A phenylalanine on a loop of the target, an AbiEii/AbiGii toxin family nucleotidyl transferase from Onygenales, offers its aromatic ring to a nanobody binder. All structures and binding effects described here are computed predictions, not measurements.

Target sequence: MSQAVSRTYTAQQGYTLDAASAEADYRHLLSAAYCICQILEGKGIPFVFMNGYSLVLRGNQRPTRDVDIAIGCTMSQLTQVISEGQRILRPSYPVFGVMRIFVQTGGPIDPGFPEIYVMADLIVSPGSYTAAEEALASTESMTVNTDLGRKDFPVLSILSILTSKLESYYARVEKNDHIDILFLIEKFPESVRAIRHRLDKRQCNVFINVYRARILGDHSPISRAMDVLGIM

Starting nanobody: QVQLQESGGGLVQPGGSLRLSCAASGLTFRIILASWYRQAPGKERELVATTESDGDVTQYADSVKGRFTISRDNAKNTVSLQMNSLKPEDTAVYYCNLLLGSDDSHGYYWGQGTQVTVSS

Predicted starting complex, target first:
């Protein structure tokens, strides 16, 4: 029996894979995340889920189309490990700092939903390792029910993701950042209370002021958000 | 949404110079990682130059060392590639590739490419 050769994609194929990956739903993303966890845990490589997918693992309903992960190894080590993955397509050409992969999900892999290759960005901080080291130092665990049972996923801490979201929102008032900040305040109020003294008060006030300007009628949600953030 | 736009490509004679620029619209976070790649017809995409925001890590492909210089301007949220002493083998589509944001909140983007042609 011939062994499968390394699964790679050309730069041109990457555009097609990117476009097709937009169809992925929660089931596809979770299947991909589980696959990546098994591979990295099997090699003892530290990692943490980031950005929108880290919030999906926490229960955020705002959809995201890809999986972002900070990886605690070199690009050379990552390439070696990923090349062993039978479900994974990696770039056919050398990359620096970030490896964009596509993970086979659904269809023959996960009966019950259609096949989609999920996009994942694996971030390895070259030379300085500052990005991966900082993300890995800010890790919390989220237990998720999967088709294969309960599993703990490493995700960015509420402090780290809320700090980043407030900073982004202060710079640019974007709808998705607003949704994500509000999600954290409403679903994890005790966690936010525990770390609110470490948040930038100007950034918190900008969030509240924009929130106040957008609400028509009942201001109870604003009062609750102010209470959680510790704003008088 | 963030979009990258390359500019500065064109036709130049051997020995000439071009300066490529890549601008990111939308997100104003800092450039964490900036790279230029190129792809000639019938060849695989290859890394040309890369630089990291917080380190002294700047790398060049052997074929361009001493001729190309990557730089970035955080105030304008742009990255540039100064290409001097251009040779016919530098002919390719050049792609900007950026990791934007912070260490624990990021976005990874490719540009659409700009053609560089070196011929008489």

Numbering runs sequentially along each chain, without an antibody scheme. The phenylalanine is target F96, initially contacted by binder L33, T50 and Q59. Binder CDR3 lies against target strand residues V98, R100, D121 and I123. Each variant is compared with the reference, the best design so far, and all mutations are in the binder.

## Variant 1

L33->W, D104->S and Y108->D together are predicted to be strongly deleterious. In the reference, L33 of CDR1 contacts target F96 and G97, while D104 of CDR3 grazes target N51. Y108, also in CDR3, rests against target V98, R100 and D121, with a backbone hydrogen bond to R100. The variant has no reliable pose, and the three effects cannot be separated.

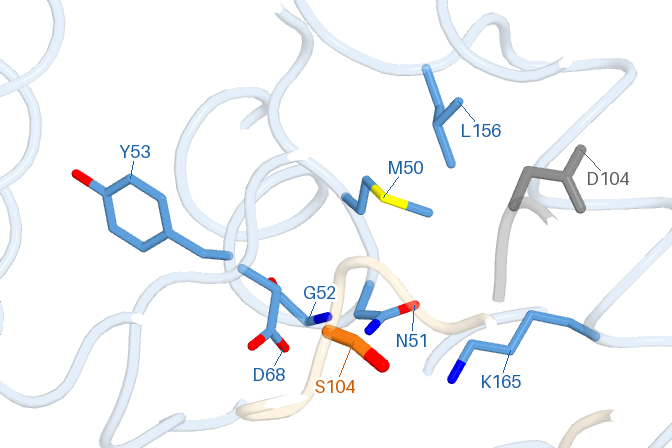
D104->S overlaid on the reference pose near target N51, G52 and K165, with the old side chain gray, the new one orange and target residues blue. In every panel, a dashed line is a polar contact in that particular model; the text counts only contacts that most of the models share.

## Variant 2

Y108->I alone is predicted to be strongly deleterious. No dependable binding geometry emerges. A branched aliphatic side chain is probably a poor substitute for the flat phenolic ring that lies against target V98, R100 and D121.

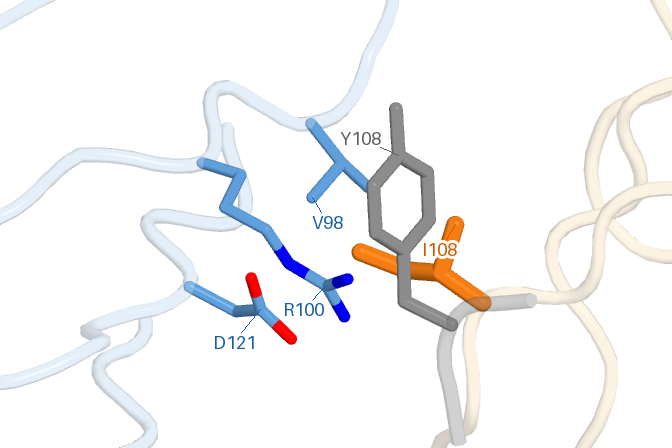
Y108->I with target V98, R100 and D121.

## Variant 3

For Y108->F, the prediction is strongly deleterious. The ring still meets target V98 and R100, but loses D121 and the backbone hydrogen bond. The pose shifts, and binder Y37 moves its hydrogen bond from the backbone of target F96 to that of P94. Since only the hydroxyl is removed, that group appears to matter.

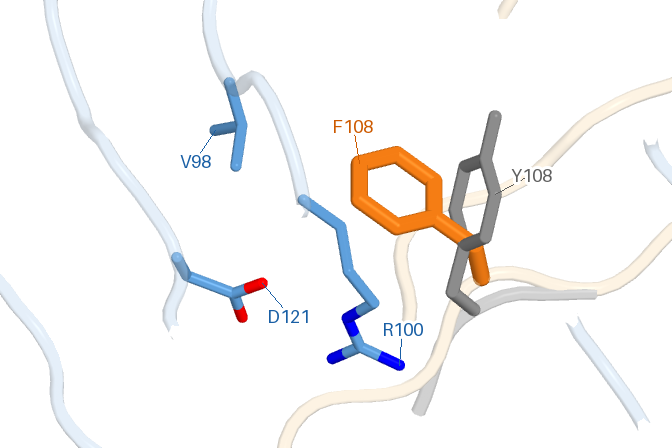
Y108->F beside target V98, R100 and D121, with the old binder superposed on the new pose.

## Variant 4

Combining L33->W, T50->D and V57->Y is predicted to be strongly deleterious. L33 and the CDR2 residue T50 originally sit against target F96, which V57 only brushes. The variant cannot be placed with confidence. Two larger rings and a charge may be hard to accommodate around this phenylalanine, although none is tested alone.

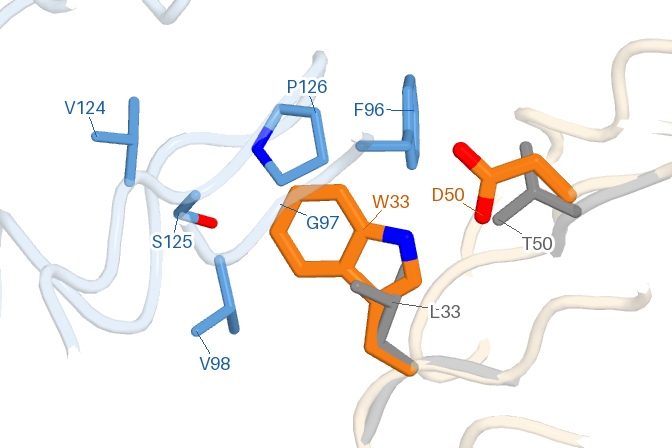
L33->W and T50->D overlaid on the reference pose near target F96, G97 and V98.

## Variant 5

F29->V, E52->Q and D103->N are jointly predicted to be beneficial. Position 29 in CDR1 gives up its contact with target S168, position 52 in CDR2 keeps target P126, and position 103 in CDR3, previously without a stable partner, now grazes target K165. Removing two negative charges may suit a site with several acidic residues, but the contacts single out no cause. All three mutations enter the reference.

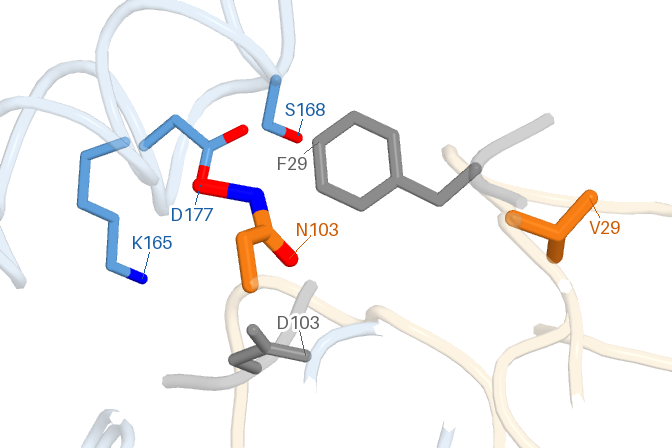
D103->N and F29->V near target K165, S168 and D177, with the old binder superposed on the new pose.

## Variant 6

On the updated reference, Y108->F is predicted to be strongly deleterious. This time phenylalanine retains target V98, R100 and D121 as well as the backbone hydrogen bond. The contacts therefore do not explain the loss, though the repeated result supports a role for the hydroxyl.

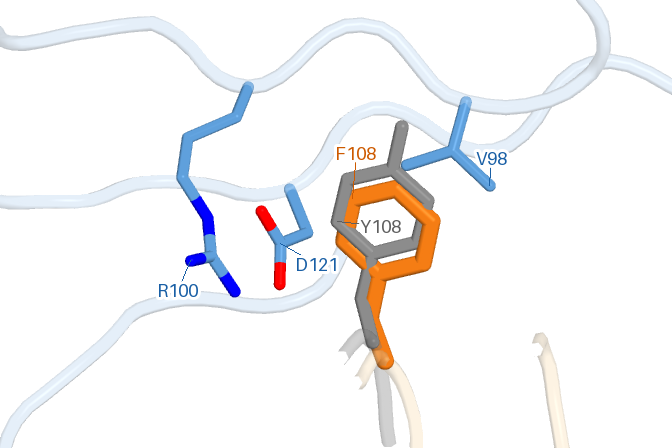
Y108->F with target V98, R100 and D121.

## Variant 7

The set T50->F, S53->L and S105->H is predicted to be deleterious. Position 50 stays on target F96, and position 53 in CDR2 remains uninvolved. In CDR3, H105 trades glancing contacts with target T64, D66 and D68 for packing and hydrogen bonds with N51. Meanwhile, binder L33 loses target F96 and binder L99 loses target I123, which may outweigh the new bonds.

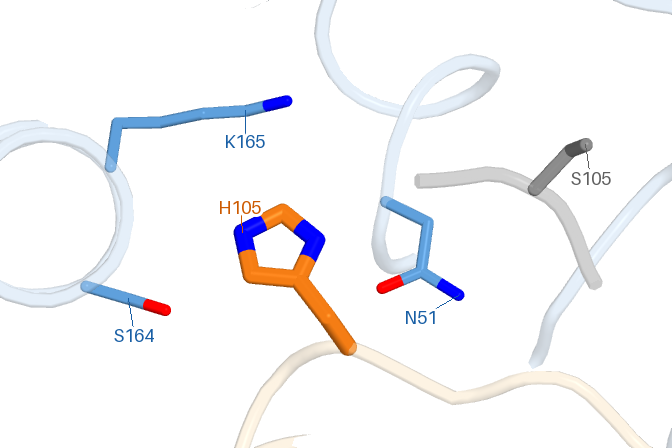
S105->H near target N51, S164 and K165, with the old binder superposed on the new pose.

## Variant 8

S53->A, V57->P and N103->L together are predicted to be neutral. Position 53 still has no steady partner, and proline drops the faint contact of V57 with target F96. L103 leaves target K165 to rest on S164, hydrogen bonding through its backbone. These positions seem tolerant, unless their effects cancel. The reference is unchanged.

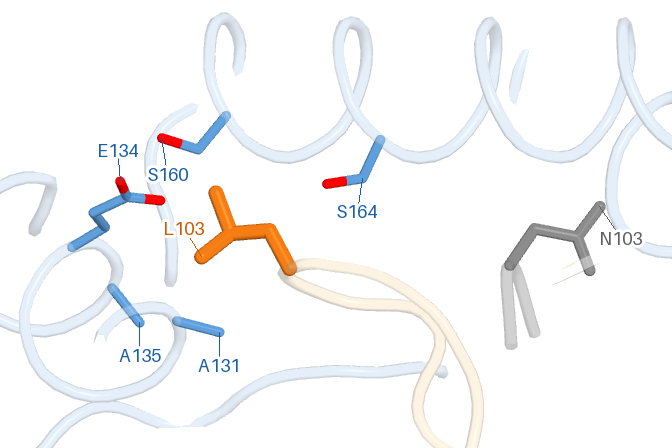
N103->L near target E134, S160 and S164, with the old binder superposed on the new pose.

## Variant 9

With R30->Y, T50->I and H106->Y, the predicted effect is strongly deleterious. R30 in CDR1 has no lasting target contact, whereas T50 meets target F96. H106 in CDR3 hydrogen bonds to target D66 and lies against D66 and M119. No credible pose results. Extra bulk at 50 or 106 could be responsible.

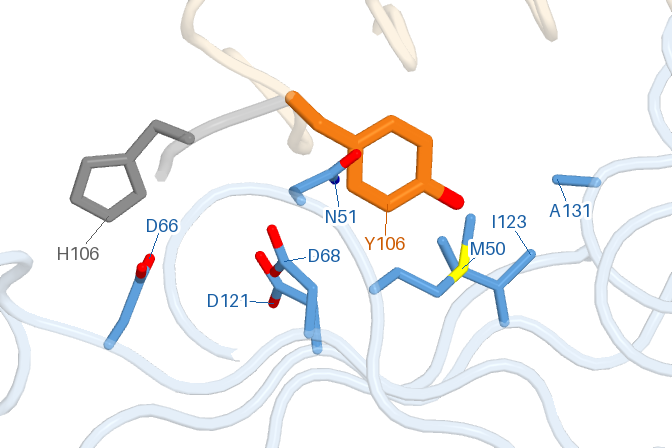
H106->Y overlaid on the reference pose near target D66, D68 and D121.

## Variant 10

L99->V is predicted to be deleterious. This CDR3 leucine spans target V98 and I123, but valine reaches only V98. Binder L33 also loses target G97, and binder Y37 loses target Y93. The shorter side chain probably underfills this hydrophobic patch, despite a new backbone hydrogen bond between binder D104 and target G52.

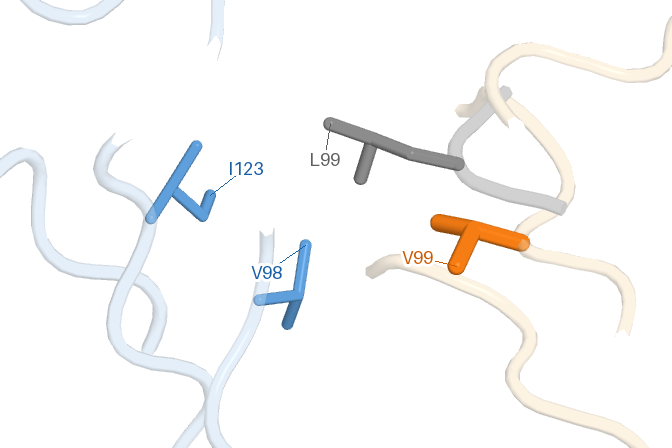
L99->V with target V98 and I123.

## Variant 11

H106->S is predicted to be beneficial. In place of the histidine's contacts with target D66 and M119, serine hydrogen bonds to R100 and D121 through its side chain, and to D66 and D68 through its backbone. Binder N103 gains hydrogen bonds to target S164 and K165, and binder D104 pairs backbones with target G52. A small polar residue plausibly lets CDR3 settle into this charged surface. The mutation is carried forward.

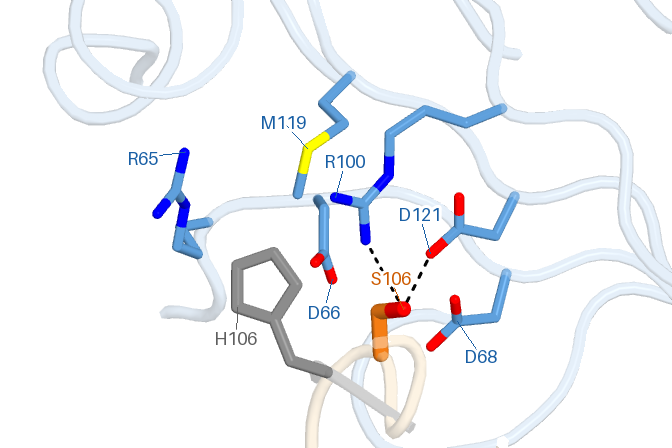
H106->S among target D66, D68, R100 and D121.

## Variant 12

The prediction for Y108->G is strongly deleterious. Glycine removes the entire side chain that covers target V98, R100 and D121, and no trustworthy pose remains. Even with S106 present, the interface appears to depend on this tyrosine.

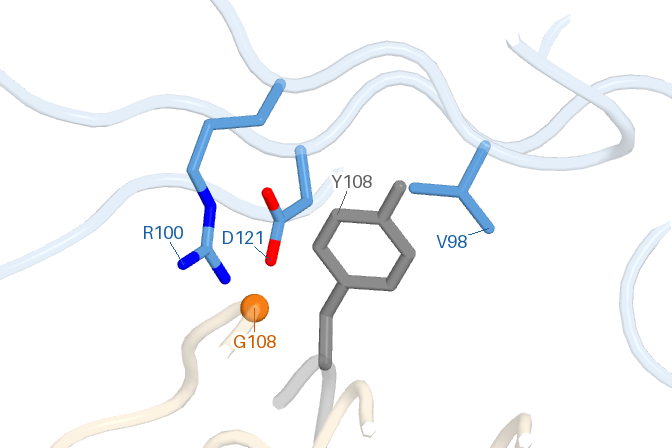
Y108->G with target V98, R100 and D121.

## Variant 13

L27->N is predicted to be deleterious. The CDR1 leucine lies against target R172, whereas asparagine hydrogen bonds to target E174 instead. Arginine offers a partly nonpolar side chain, and covering it may be worth more than a polar bond that competes with water.

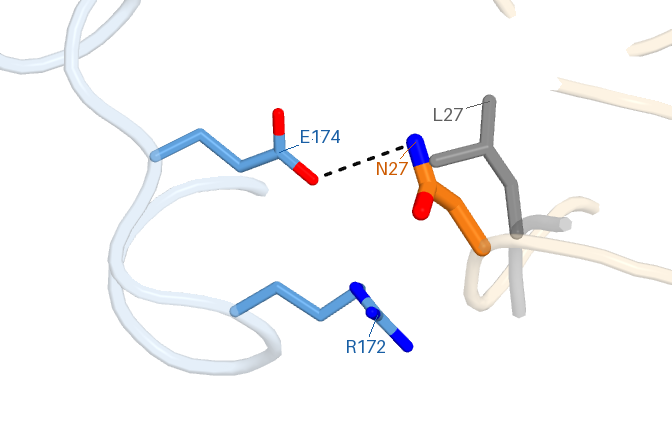
L27->N beside target R172 and E174.

## Variant 14

T50->M proves deleterious in the prediction. Methionine keeps the contact with target F96, but binder L33 and Q59 both lose theirs. The longer side chain seems to displace its neighbours from the ring, consistent with the loss of the L33 contact in the variant carrying T50->F.

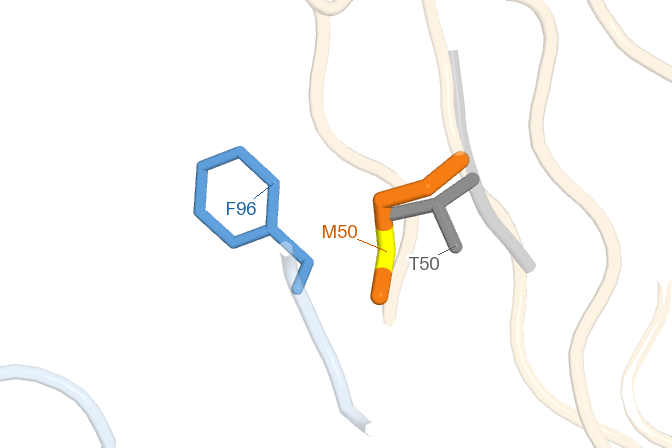
T50->M with target F96.

## Variant 15

Together, I32->L, N103->Y and Y108->L are predicted to be strongly deleterious. L32 in CDR1 firms up a marginal contact with target Y129. Y103 exchanges hydrogen bonds with target S164, K165 and S168 for packing against target M50, A131, E134, A135 and L156. L108 keeps target V98 and R100 but loses D121. Earlier results make Y108->L a likely contributor, though the lost N103 bonds may also count.

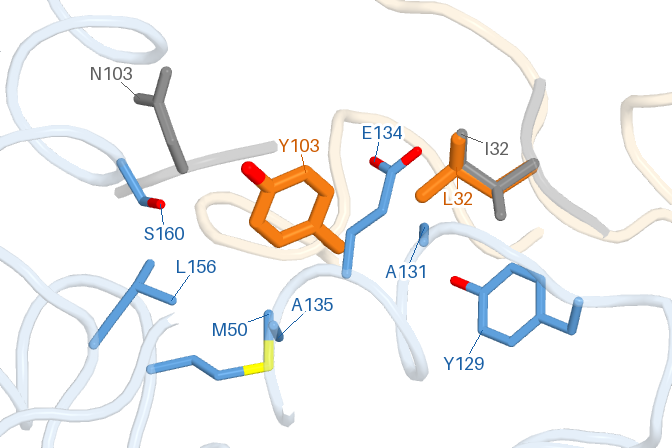
N103->Y and I32->L near target Y129, E134 and L156, with the old binder superposed on the new pose.

## The resulting design

Variant 11 is the best overall, carrying F29->V, E52->Q, D103->N and H106->S. Its modelled interface is confident, and it is predicted to be a large improvement over the start.

Final nanobody: QVQLQESGGGLVQPGGSLRLSCAASGLTVRIILASWYRQAPGKERELVATTQSDGDVTQYADSVKGRFTISRDNAKNTVSLQMNSLKPEDTAVYYCNLLLGSNDSSGYYWGQGTQVTVSS

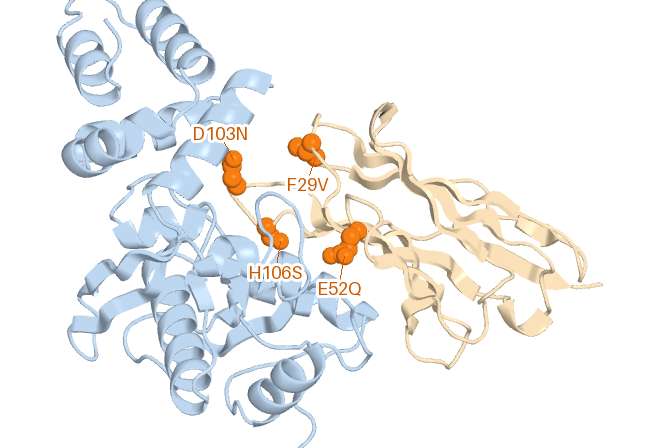
The final complex, with the target pale blue, the binder pale orange and side chains that differ from the start as orange spheres.

## What the predictions favor

The clearest preference is for tyrosine at binder position 108, against target V98, R100 and D121. Even phenylalanine is strongly disfavored. Nearby, the predictions favor a small polar residue at binder 106 to bond with target D66, D68, R100 and D121. Binder N103 and D104 extend the polar network, with D104 forming a salt bridge to target R62, although N103 is replaced at no net cost in one earlier combination.

Target F96 is best served by a shared cradle of binder L33, L47, T50 and Q59, with a compact side chain at 50. Framework Y37, E44, R45 and W110 contact the target loop around S92 to F96. Leucine is preferred to valine at binder 99, on target V98, and to asparagine at binder 27, on target R172.

The changes to avoid are replacing Y108, adding bulk around target F96, shortening L99 and trading the packing of L27 for a single hydrogen bond.